# A nanobody against the helices of HTH_XRE

A lone tryptophan sits in a loop of HTH_XRE, a protein from Eubacteriales, between helices bearing charged side chains and hydrophobic patches. This site was the target for a series of nanobody variants. Whether each one strengthened, weakened or maintained binding was assessed by computation, and the structures were likewise modelled rather than measured.

Target sequence: MIQLYKNIKERRVQIGMSQDELAKKTGYTSRSSIAKIEKGEVDLQQSKIELFAKALGVSQPELMGWEENATVENAELLAEIAMDFELLGYAEKILRMECSRKYKVYGYIDRITEE

Starting nanobody: EVQLQASGGGLVQPGGSLRLSCAASGISLSNYLNSWYRQAPGKQREVVATIVGRDYTKYQDSVEGRFTISRDMAKNTVYLQMNSLKPEDTAVYFCNARRISYLLLSYWGQGTQVTVSS

Each variant was made from the best design so far, called the parent sequence. All substitutions were in the nanobody.

## CDR3 and its neighbors

The first variant combined R99H and Y102F in CDR3. R99 had hydrogen-bonded to target N7 and formed a salt bridge with E10, while Y102 lay against target V58 and E62. The pair was expected to enhance affinity and became the parent sequence. H99 hydrogen-bonded to E10, and F102 additionally reached target N7, R11 and L63. Losing the hydroxyl may have let the ring settle deeper, though neither substitution was tested alone.

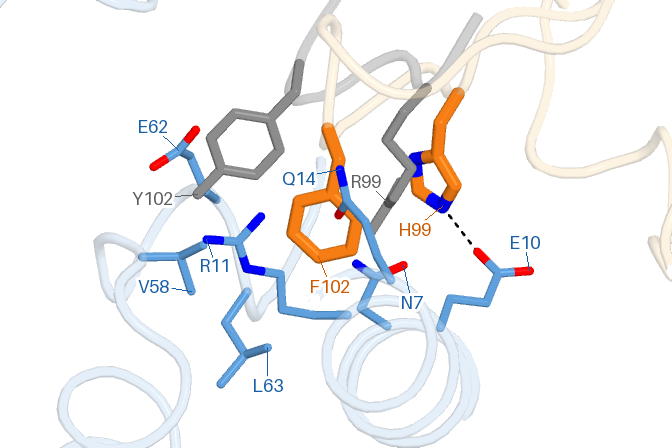
Y102F and R99H near target N7, E10, R11 and L63, with old side chains gray, new ones orange and target residues blue. The close-ups each come from a single predicted structure, whose polar contacts are dashed; the discussion ignores those that don't recur across predictions.

Next came Y59W, L103F and L104D. Y59 in CDR2 had grazed target M83, while in CDR3, L103 touched target L78 and L95, and L104 met E92, L95 and R96. Predicted affinity held about level, so the parent sequence stayed. F103 contacted target L78, I81 and L88, and D104 paired with R96, but lost CDR2 contacts may have offset these gains.

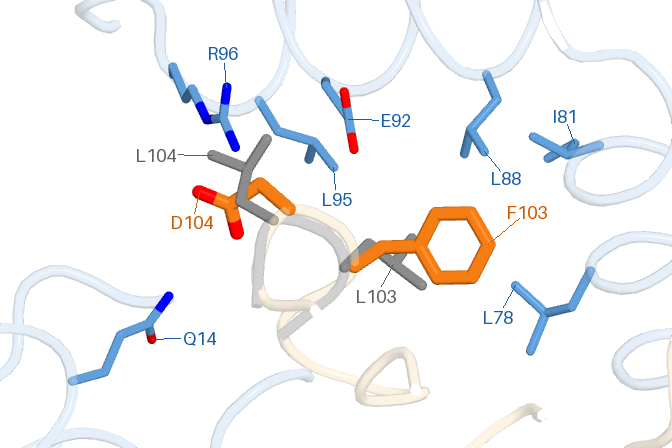
L104D and L103F beside target L78, I81, L88 and R96.

Y32N, R98Y and L105V replaced residues that had, respectively, brushed target E10, engaged L88 and E92, and rested on Q14. By the model, this variant was far less likely to bind. No reliable binding geometry emerged, leaving the cause unclear.

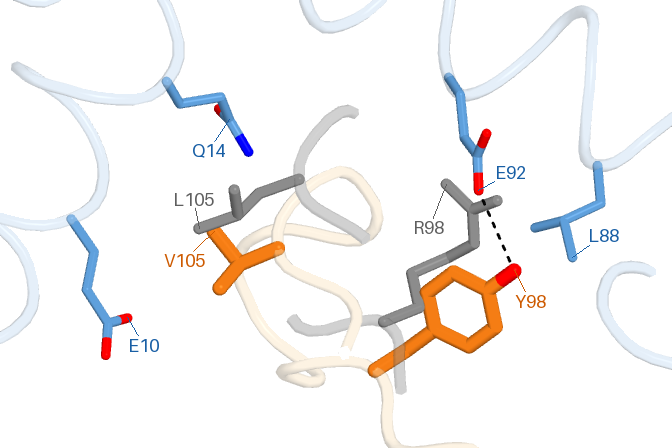
R98Y and L105V with target Q14, L88 and E92.

S30N altered a CDR1 serine at the edge of target K6, and L104S replaced the leucine against target E92, L95 and R96. Together they were expected to reduce affinity. S104 hydrogen-bonded to target Q14, but that perhaps failed to replace its hold on the helix carrying R96.

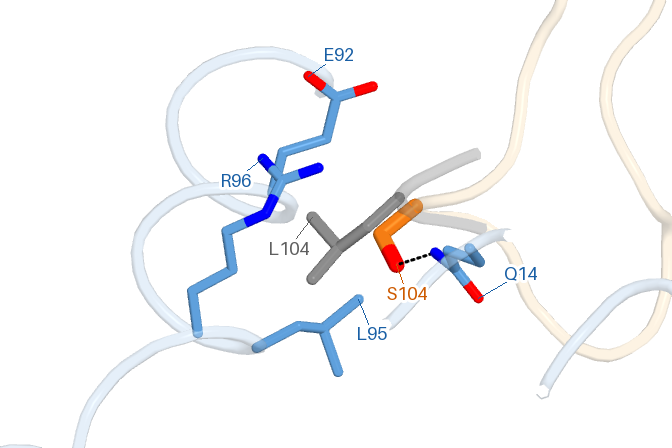
L104S among target Q14, E92, L95 and R96.

N31S and H99Y changed the residues hydrogen-bonding to target Q3 and E10. The model rated binding less likely. Both bonds disappeared, and the nanobody shifted, with Y99 meeting target W66 and the E67 backbone. Tyrosine may have been too long for the histidine's place.

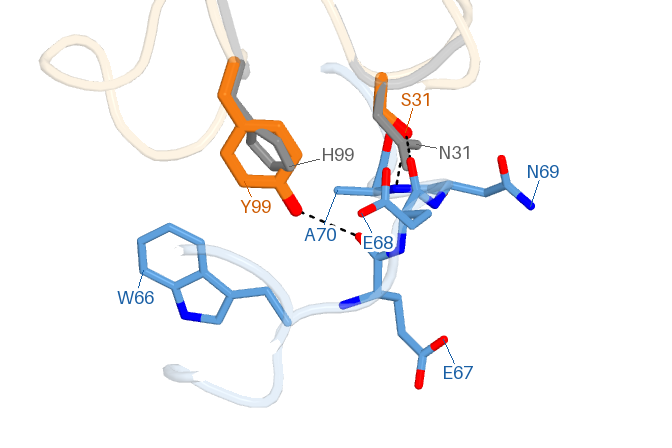
H99Y and N31S near target W66 and E67, with the old binder laid onto the new pose.

## Around the alanine-rich helix

H99Y returned alongside V52T and K58R in CDR2. V52 had covered target A75, L78 and A79, while K58 lay along A79 and M83 and paired with E80. Expected affinity fell. R58 added a salt bridge to target E76, but T52 retained only A75, and Y99 again lacked the E10 bond in a shifted pose. Extra charge pairing apparently could not compensate.

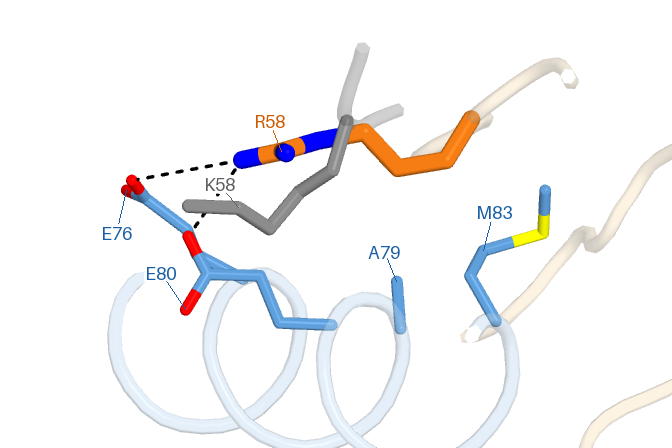
K58R facing target E76, A79, E80 and M83.

L33G in CDR1 and L103V trimmed leucines that both touched target L78. This was expected to reduce affinity. G33 made no lasting contact and V103 reached only target L95, suggesting a cost to uncovering hydrophobic L78.

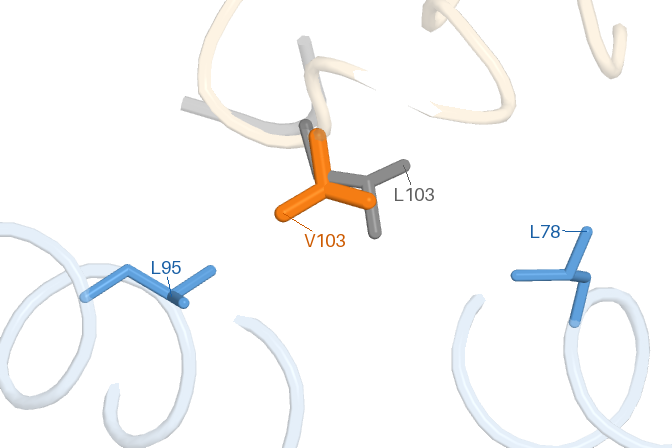
L103V with target L78 and L95.

## The tryptophan loop and adjoining helices

Another variant carried S30E, N31W and S101R. N31 had bonded to target Q3, S30 had skimmed K6, and S101 lay loosely by N7, E62 and G65. Binding was about as likely as before, by the model, and the parent sequence was retained. W31 kept the Q3 bond and R101 reached the backbone of target E68, so these positions seemed to have room for bulk.

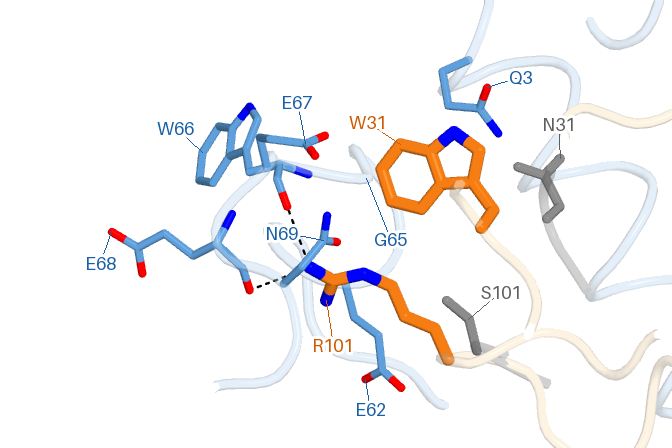
N31W and S101R near target Q3, E62, G65 and E68.

S30T and L105T placed threonines where the old residues had grazed target K6 and leaned on Q14. Predicted affinity was essentially unchanged, and neither was kept. T30 met target E68, while T105 eased off Q14 and H99 lost its E10 bond, plausibly an even trade.

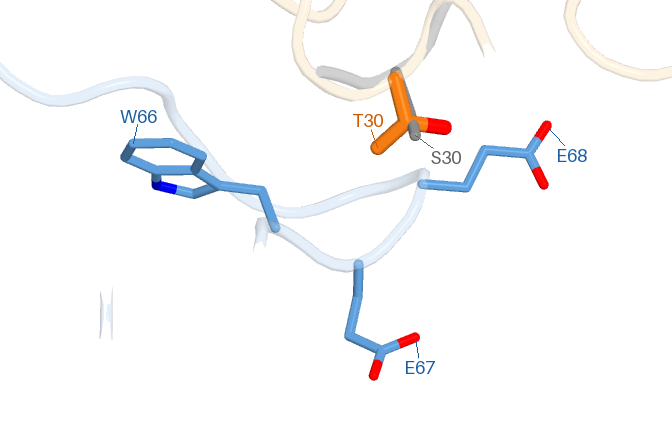
S30T by target W66, E67 and E68, with the old binder laid onto the new pose.

H99R restored the original arginine opposite target E10, while I100L reshaped a CDR3 residue touching target W66 and L78. The combination was expected to reduce affinity. Although R99 formed salt bridges with target E10 and E68, L100 moved away to T71. Isoleucine's branching may have suited the hydrophobic patch better, but the substitutions were not separated.

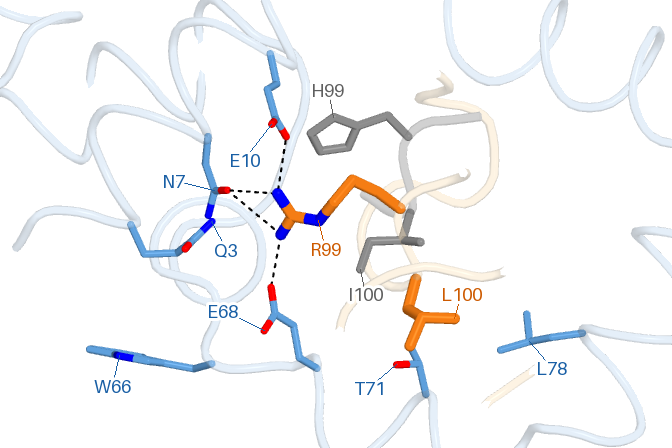
H99R and I100L among target E10, W66, E68, T71 and L78.

L33F and Y56F introduced phenylalanines where L33 had touched target L78 and Y56, in CDR2, had covered A75, E76 and A79. The model saw little difference in binding, so the parent sequence stood. F33 added target A82, and F56 preserved the tyrosine's contacts, suggesting that the hydroxyl was dispensable.

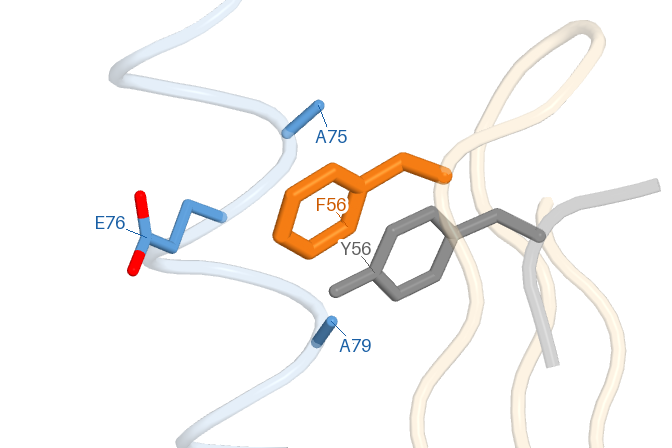
Y56F against target A75, E76 and A79.

## Across the CDR3 footprint

H99R and I100L were then combined with L104D, changing residues that had contacted target E10, the W66 patch and the R96 helix. This variant was less likely to bind, by the model. D104 formed salt bridges with target R11 and R96, yet L100 again lost W66. Added ion pairs did not appear to rescue the other substitutions.

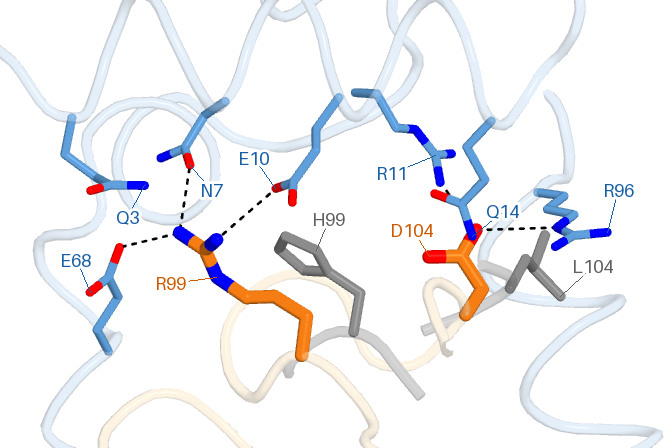
L104D and H99R with target E10, R11, E68 and R96.

F102V and L105A shrank the ring nestled among target N7, R11, V58, E62 and L63 and the leucine on Q14. Predicted affinity dropped. Neither smaller residue maintained contact and the nanobody moved, probably because CDR3 no longer filled the space.

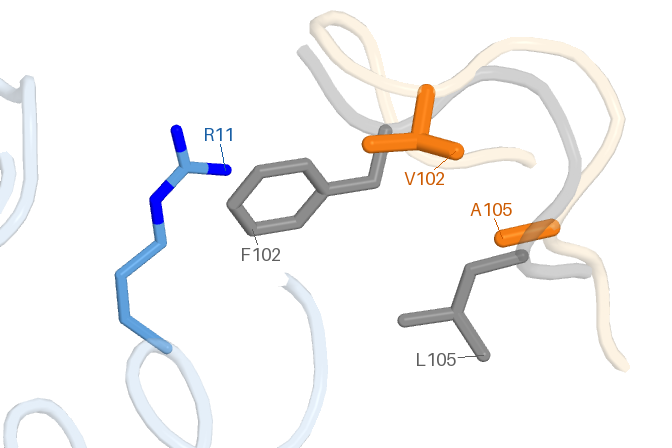
F102V and L105A near target R11, with the old binder laid onto the new pose.

S30F, S35L and S101G replaced serines only loosely touching target K6, A82 and the E62 region, respectively. They were expected to reduce affinity. L35 settled against A82, but the nanobody's hydrogen bonds to target Q3 and E10 vanished. Added CDR1 bulk or a more flexible CDR3 could have been responsible.

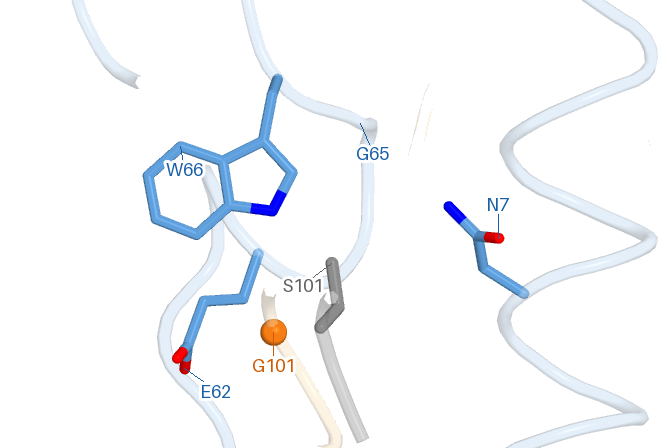
S101G beside target N7, E62, G65 and W66.

## CDR2, CDR3 and the leucine-bearing helices

G53I gave a side chain to a CDR2 position with no stable contact, while L104D again replaced the leucine on target E92, L95 and R96. The model found this variant more likely to bind, and it became the parent sequence. I53 nestled against target W66, N74, A75 and L78, and D104 bonded with Q14 and R96. Filling that largely hydrophobic space plausibly helped, since earlier L104D variants had brought no gain, although G53I was never isolated.

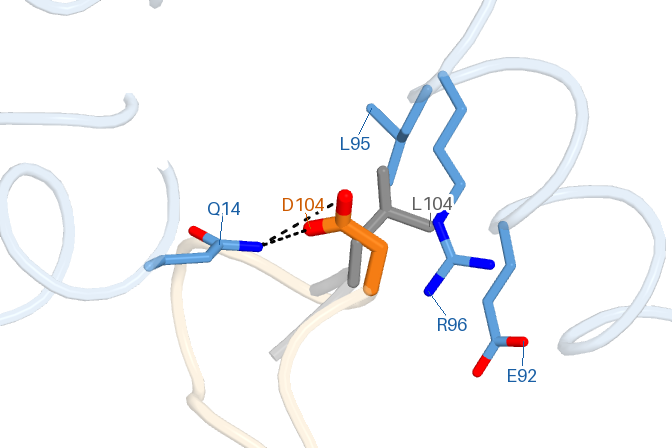
L104D among target Q14, E92, L95 and R96.

S28N, R98L and L103F followed. S28 in CDR1 had grazed target K6, R98 touched L88 and paired with E92, and L103 now only brushed L78, E92 and L95. The set was expected to enhance affinity and was carried forward. L98 kept the L88 contact without the salt bridge, and F103 lay across target L88, A91, E92 and L95. Because L103F had also appeared in a neutral variant, any benefit from the ring probably depended on its neighbors.

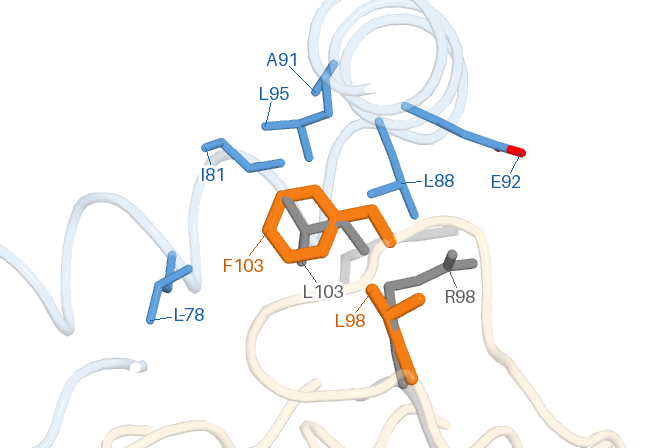
L103F and R98L facing target L88, A91, E92 and L95.

Y56R and S101A replaced the ring on target A75, E76 and A79 and a serine now hydrogen-bonded to the backbone of target E62. Binding became far less likely, by the model. The nanobody could not be placed with confidence, so blaming the lost ring or the lost serine hydroxyl would be conjecture.

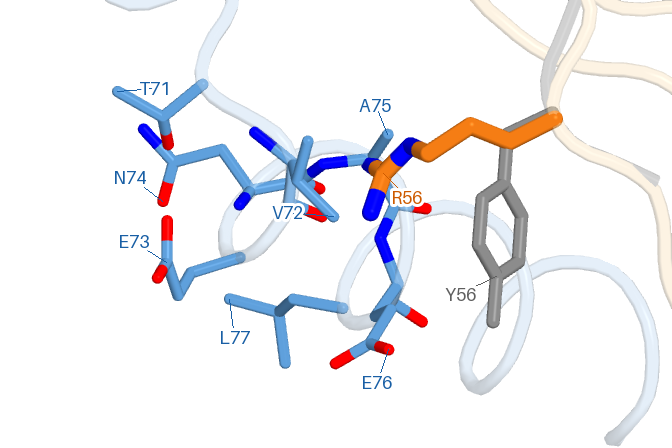
Y56R near target V72, A75 and E76, with the variant laid onto the earlier design's pose.

## What this target wants

The best design carried S28N, G53I, R98L, R99H, Y102F, L103F and L104D, and was predicted to be far more likely to bind than the starting nanobody.

Final sequence: EVQLQASGGGLVQPGGSLRLSCAASGINLSNYLNSWYRQAPGKQREVVATIVIRDYTKYQDSVEGRFTISRDMAKNTVYLQMNSLKPEDTAVYFCNALHISFFDLSYWGQGTQVTVSS

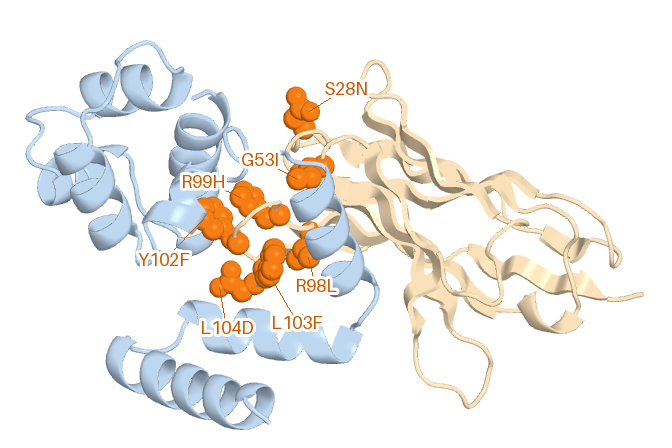
The final complex, with the target pale blue, the binder pale orange and side chains differing from the start as orange spheres.

The predictions favored well-fitted hydrophobic side chains: isoleucines at binder positions 53 and 100 beside target W66, phenylalanine at 102 against target V58 and L63, and leucine at 98 with phenylalanine at 103 around target L88. Binder V52 and an aromatic ring at 56 covered target A75 and A79, while the unvaried framework residues Y37 and V47 met F85 and M83.

Among polar residues, the favored design placed histidine at 99 and asparagine at 31 opposite target N7 and E10, with aspartate at 104 between target R11 and R96. The predictions disfavored variants that shrank the hydrophobic residues at 33 and 103 or at 102 and 105, put tyrosine at 99, or paired R99 with L100. The combinations containing R98Y or Y56R fared especially poorly. Extra salt bridges were not enough when nearby hydrophobic contacts were lost.